A nanobody against a bacterial family 2 glycosyl transferase

The target is a bacterial family 2 glycosyl transferase, or possibly one domain of it, and the binder is a nanobody of 123 residues.

Target sequence: MPHISIGVPFHNVEEYLPQCLESIIDQTFTDFEVIMVDDGSTDGSFEICQKYVAKDSRFKLFYQENGGVAKARNNCLRHMTGDFITWIDSDD

Starting binder: QVQLQESGGGLVQPGGSLRLSCAASGDFDSIFAVGWYRQAPGHQRELVAVKRRGRPPYYTESVKGRFTISRDNARKMVYLQMNSLKPEDTAVYYCNAMLPLDEGSTYPGNFYWGQGTQVTVSS

This is the structural model for those sequences.
């Protein structure tokens, strides 16, 4: 069970995702999980995330029909197992 | 939920072709994305191809132009046509499916895997 759960709700952020996800991998602390929820992206965002799921078991990817950031955050929360929660949001 | 079973792997010469099949049972019509992954001994599992609603198929660079992913809804099948095979394509190939999250579901897997089929390319 990971210590930290990192939530990554996203929608149409293919330009920023590689750099975001690589920075997570590069963290000094490694006892984490990444819960990614695609909020109905129409760009390449989903496929970018799929690459990380394939190579690193700490990354989990889920999909929802476009329902907004609040729904995506709630779906991240439903799948988190860590002691502490943090968020990465492309809109911030 | 969905169960997946791959077939069609085998031994083939360089330059040859194989078609992998993935039979699905369960809620096939709800599948959002289908994919193929592969893993060679001593290597990480890598994404080979994925096809999702509303987007053209994605292919990893080393297979572009040689492999084609397709989905047959009537037969509940996913295929990977592999042409111009190279020794570097030798791996266990896994079929994959993802369903959208439904309301209230905390089901642990909306991301389903087959058991894999071996592809060996050697002269």
């Amino acid at each position: 069970m990971p210590h930290i759960s990192i939530g990554v709700p996203f929608h149409n952020v293919e330009e920023y995702l590689p750099q975001c996800l690589e920075s997570i991998i590069d963290q000094t602390f490694t006892d984490f999980e990444v819960i990614m929820v695609d909020d109905g992206s129409t760009d390449g965002s989903f496929e970018i995330c799929q690459k990380y799921v394939a190579k690193d078991s700490r990354f989990k990817l889920f999909y929802q029909e476009n329902g907004g950031v609040a729904k995506a955050r709630n779906n991240c929360l439903r799948h988190m197992t860590g002691d502490f929660i943090t968020w990465i949001d492309s809109d911030d | 939920q969905v169960q997946l079973q791959e077939s069609g792997g085998g031994l083939v010469q360089p330059g040859g072709s194989l078609r992998l099949s993935c039979a699905a049972s369960g809620d096939f019509d709800s599948i959002f994305a289908v994919g193929w992954y592969r893993q060679a001994p001593g290597h990480q599992r890598e994404l080979v191809a994925v096809k999702r609603r509303g987007r053209p198929p994605y292919y990893t660079e080393s297979v572009k132009g040689r492999f084609t992913i397709s989905r047959d809804n009537a037969r509940k099948m996913v295929y990977l046509q592999m042409n111009s095979l190279k020794p570097e394509d030798t791996a266990v190939y896994y079929c994959n499916a993802m369903l959208p999250l439904d309301e209230g579901s905390t089901y642990p897997g909306n991301f389903y895997w087959g058991q894999g089929t071996q592809v060996t390319v050697s002269s």

Residues are numbered sequentially along each chain, not by an antibody scheme. The site on the target includes a loop (S41 to G44), a helix (F46 to K55), a strand (F59 to Q64) with E65 just beyond, and another helix carrying N75, R78 and H79. All structures and changes in binding here come from computational prediction, not from laboratory measurement. Each round alters the parent, meaning the best design so far, and is compared with it.

Round one is G104R, and the complex is predicted to be about as tight as with the parent. This CDR3 glycine only grazes target R78, and the arginine finds no steady partner. With little lost or gained, the parent stays.

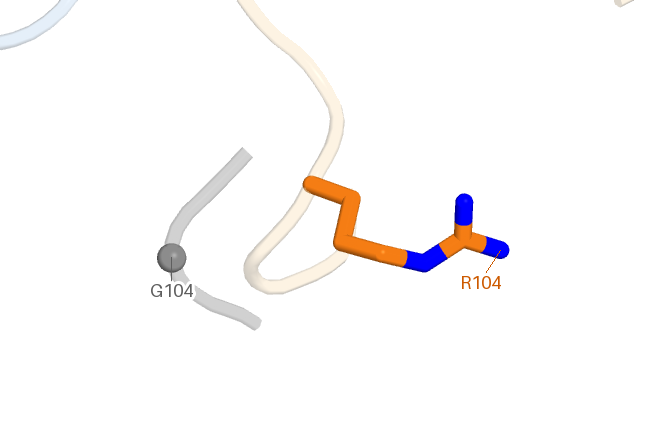
G104R, with the old binder laid onto the new pose and no target residue near enough to draw; close-ups show old side chains in gray, new ones in orange and target residues in blue. Throughout, dashed lines are the polar contacts of just the one model drawn; the text goes by what most predictions agree on, which may be fewer bonds.

After L101K, predicted binding is worse than the parent's. The CDR3 leucine rests against target F62 and N75, while its backbone hydrogen-bonds to that of Y63. The lysine variant cannot be placed reliably, perhaps because a charge is costly against an aromatic ring. The swap is dropped.

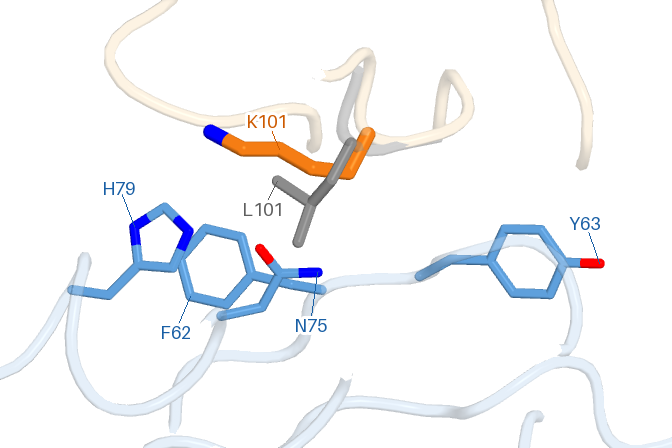
L101K with target F62, Y63, N75 and H79.

Were the binder to take on R52M, the expected result would be a large loss of binding. This CDR2 arginine hydrogen-bonds to the backbone of target S41 and D43, lies against F46 and forms a salt bridge with E47. Methionine cannot supply those polar bonds, though with no dependable pose the cause is uncertain. R52 stays.

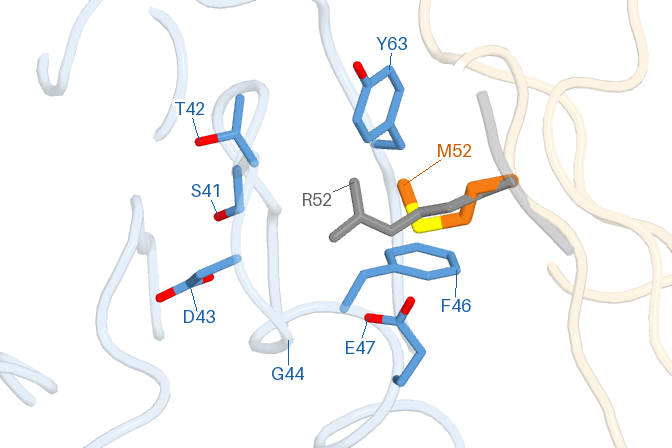
R52M with target S41, D43, F46 and E47.

The complex bearing R53V/L101F is likely looser than the parent's in the model. Valine removes a CDR2 salt bridge to target E65, and phenylalanine brings a bulkier group to the spot beside target F62. The pose is uncertain and either swap could be responsible. Neither is kept.

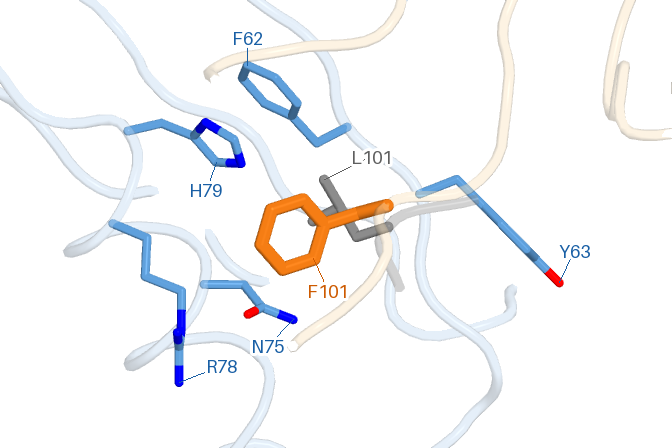
L101F with target F62, Y63, N75, R78 and H79.

With R52E, computed binding is on par with the parent's. Glutamate keeps the contact with target F46 but loses arginine's polar bonds and sits near the like charge of target E47. Meanwhile binder R55 takes over the salt bridge to E47 and a hydrogen bond to the D43 backbone, which may compensate. The contacts do not explain why methionine gets no such rescue. The parent stands.

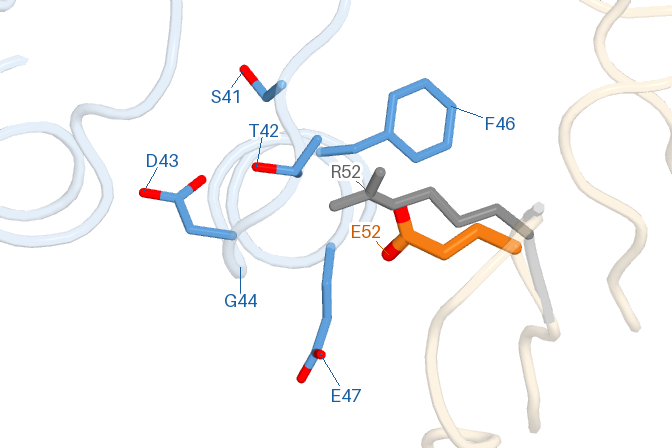
R52E with target S41, D43, F46 and E47.

Making F32L is predicted to leave binding about the same. In CDR1, leucine meets target F46 and Y63 just as phenylalanine does, and binder M98 gains contacts with target F62 and Y63. A ring is apparently not essential here, but the swap is not adopted.

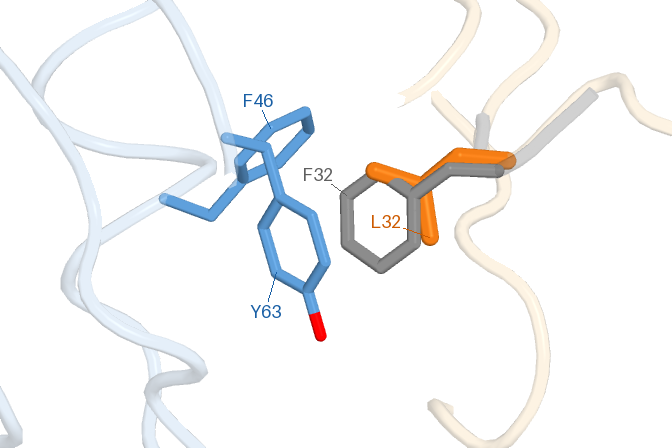
F32L with target F46 and Y63.

With L101G, the modelled complex is likely looser than the parent's. Glycine has no side chain to cover target F62 and N75, and its flexibility may unsettle the backbone pairing with Y63. No reliable pose emerges, and leucine remains.

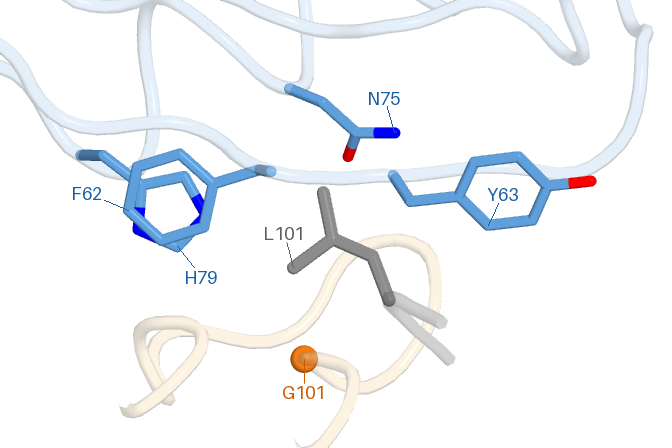
L101G with target F62, Y63, N75 and H79.

After L101I, predicted binding roughly matches the parent's. Isoleucine preserves both side-chain contacts and the backbone bond to target Y63. Taken together, the variants suggest that this position suits a medium-sized aliphatic group. The parent is unchanged.

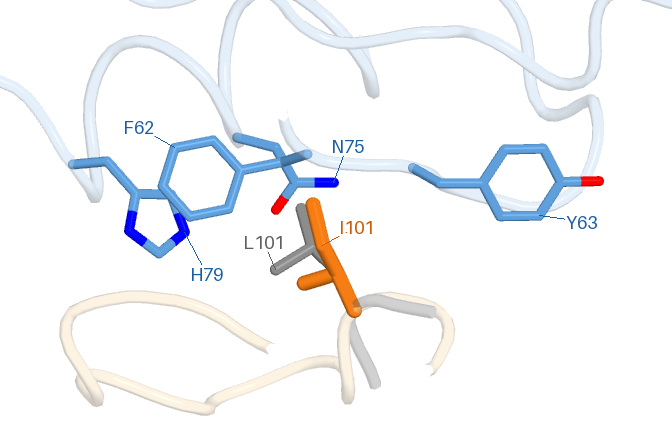
L101I with target F62, Y63, N75 and H79.

Were the binder to take on R55L, the model expects improved binding. The CDR2 arginine hydrogen-bonds to the backbone of target T42 and touches D43. Leucine instead leans on T42, and binder V50 gains contact with target Q50. An exposed hydrogen bond competes with water, so a compact nonpolar contact may be worth more. This variant becomes the parent.

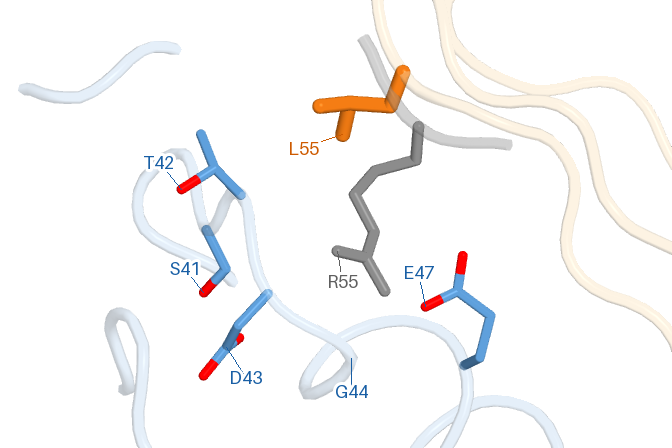
R55L with target S41, T42, D43, G44 and E47.

The complex with P100Q is predicted to be looser than the parent's. Glutamine retains the CDR3 proline's contact with target Y63 and also reaches E65, while binder F111 loses touch with target Q50. Proline's rigid backbone may help shape the loop, which an added contact would not replace. P100 is retained.

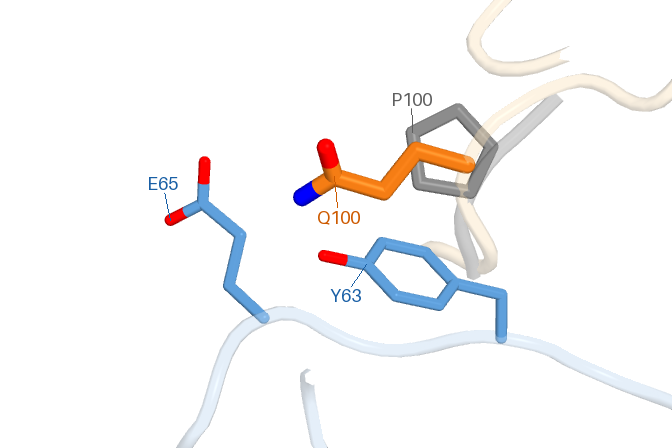
P100Q with target Y63 and E65.

After F32Y, computed binding is better than the parent's. Tyrosine lies against the same target residues, F46 and Y63, and binder Y58 loses a contact with target K51. The added hydroxyl shows no hydrogen bond to the target, so the contacts leave the gain unexplained. Y32 is carried forward.

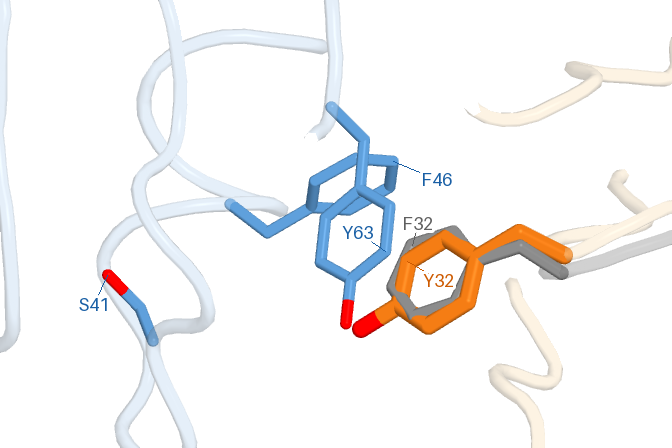
F32Y with target S41, F46 and Y63.

Introducing A33L/Y58R would bring a large loss of predicted binding. In the parent, A33 of CDR1 sits against target F46, while Y58 of CDR2 rests on target E47 and hydrogen-bonds to K51. Leucine may crowd F46, and arginine may be repelled by K51, but the pose is unreliable and the two effects cannot be separated. Both swaps are discarded.

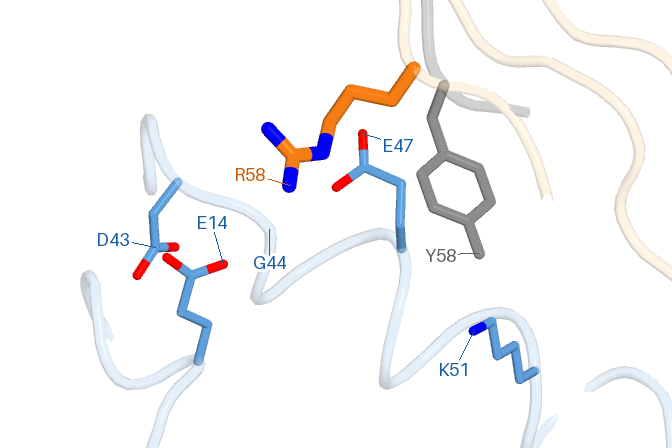
Y58R with target D43, G44, E47 and K51.

The complex bearing P108R/F111E is likely tighter than the parent's, according to the prediction. In CDR3, P108 only brushes target H79, whereas F111 lies against target Q50, V53 and L61. Neither replacement makes a lasting target contact, although binder Y58 again rests against target K51. The loop may settle differently, but the contacts offer no clear cause and neither swap can be credited alone. Both enter the parent.

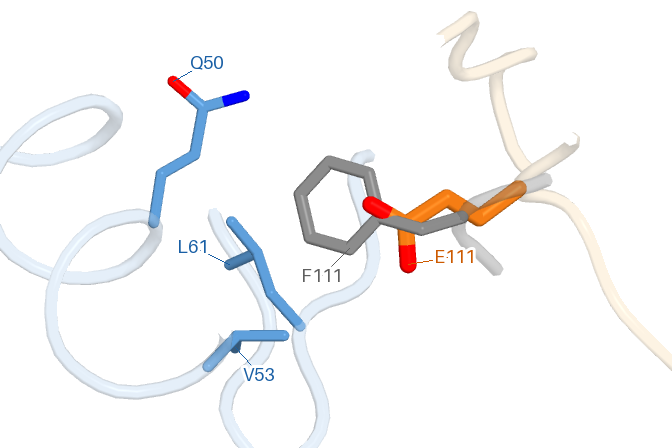
F111E with target Q50, V53 and L61.

After E111G, predicted binding improves on the parent's. Neither residue holds a steady target contact. However, neighbouring binder N110 now touches target V53 and hydrogen-bonds to the F59 backbone, and binder M98 regains target F62. Glycine plausibly gives the loop room and freedom to approach the strand. It is carried forward.

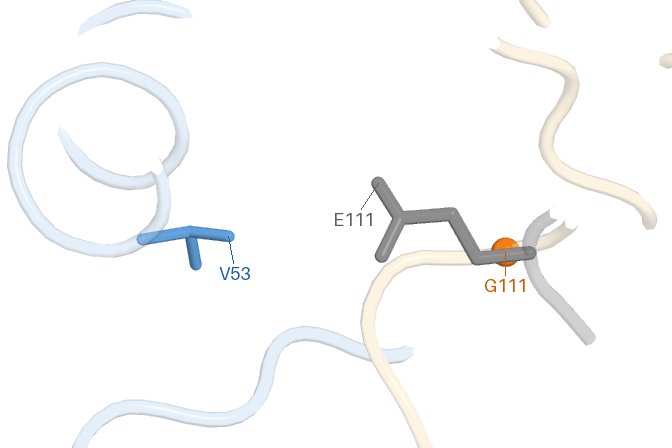
E111G with target V53.

Were the binder to take on M98R, modelled binding would fall sharply. This CDR3 methionine nestles among target F46, L61 and F62, a hydrophobic cluster where burying a charge is probably expensive. The variant has no trustworthy pose, and M98 stays.

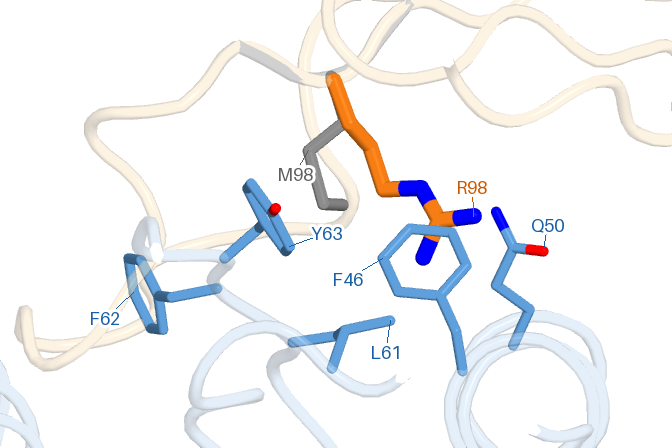
M98R laid onto the earlier design's pose, with target F46, Q50, L61, F62 and Y63.

The complex with V50L/R52Y is predicted to be much looser than the parent's. Binder V50, in CDR2, touches target E47, and leucine adds bulk there. Tyrosine cannot reproduce R52's salt bridge to E47, and the R55 that stepped in earlier is now leucine. Either swap could matter, and the pose is uncertain. Neither is kept.

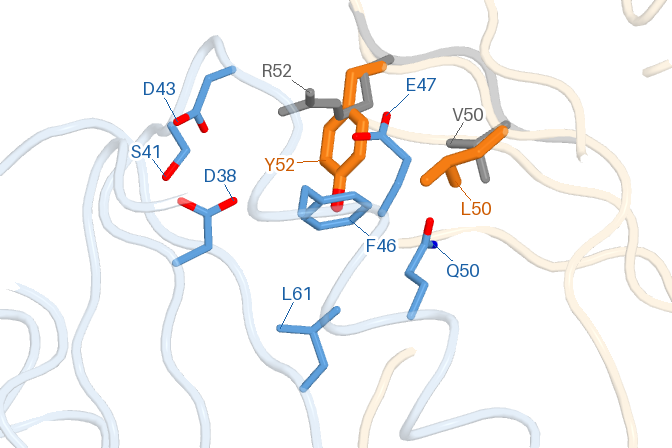
V50L/R52Y laid onto the earlier design's pose, with target S41, D43, F46, E47 and Q50.

With Y32I, computed binding is worse than the parent's. Isoleucine still meets target F46 and Y63, but binder L47 loses target E47 and Q50, and binder M98 loses F62. Its shape may seat the binder a little differently from tyrosine's. Y32 remains.

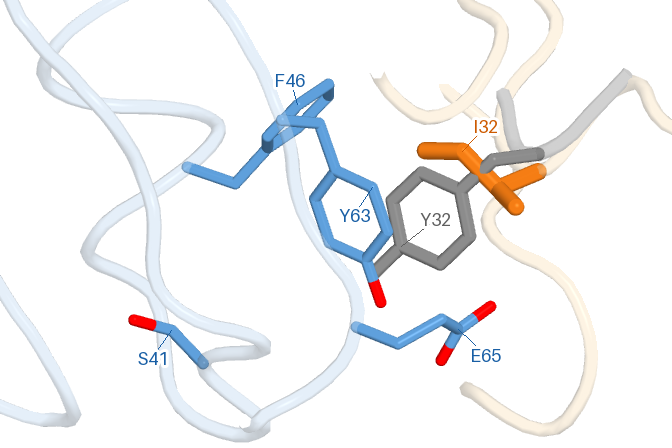
Y32I with target S41, F46, Y63 and E65.

Taking on L55F/G109Q would produce a large loss of predicted binding. Phenylalanine touches target T42 as leucine does. In CDR3, G109 skims target L61 and F62, and glutamine skims only F62. Binder N110 loses its backbone bond to target L61, and binder L47 loses target E47. Replacing glycine may disturb the pairing with the strand, though this swap is not tested alone. The parent stands.

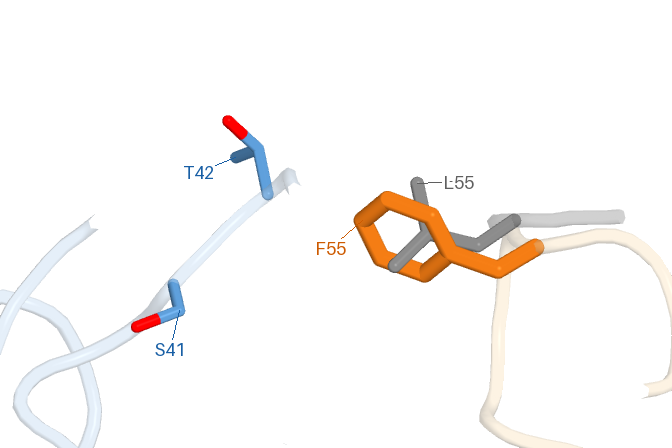
L55F with target S41 and T42.

The best design overall carries F32Y/R55L/P108R/F111G. It is predicted to bind far better than the starting nanobody, with a confidently modelled interface.

Final binder: QVQLQESGGGLVQPGGSLRLSCAASGDFDSIYAVGWYRQAPGHQRELVAVKRRGLPPYYTESVKGRFTISRDNARKMVYLQMNSLKPEDTAVYYCNAMLPLDEGSTYRGNGYWGQGTQVTVSS

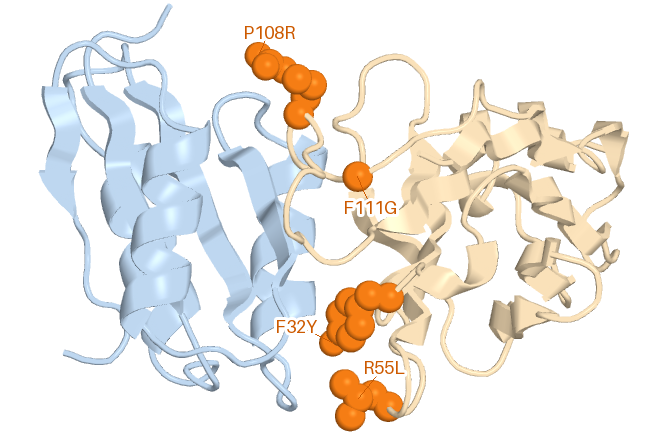
The final complex, with the target in pale blue, the binder in pale orange and side chains that differ from the start as orange spheres.

The predictions favor a binder that covers the target's hydrophobic F46, L61, F62 and Y63 with well-fitting, uncharged side chains. On the binder, that means tyrosine at 32, methionine at 98, proline at 100 and leucine or isoleucine at 101. They also favor backbone hydrogen bonds from binder 101 and 110 to the target strand, apparently helped by glycine at 111. Around this core, the best design uses arginine at 52 for target E47 and the neighbouring loop, and leucine at 55 against target T42.

The predictions argue against positive charges at binder 98 or 101, glycine at 101, glutamine at 100, methionine at 52 and isoleucine in place of Y32. Binder A33, V50, R53, Y58 and G109 are changed only in unfavorable pairs, so keeping them is prudent, though their individual importance is unresolved.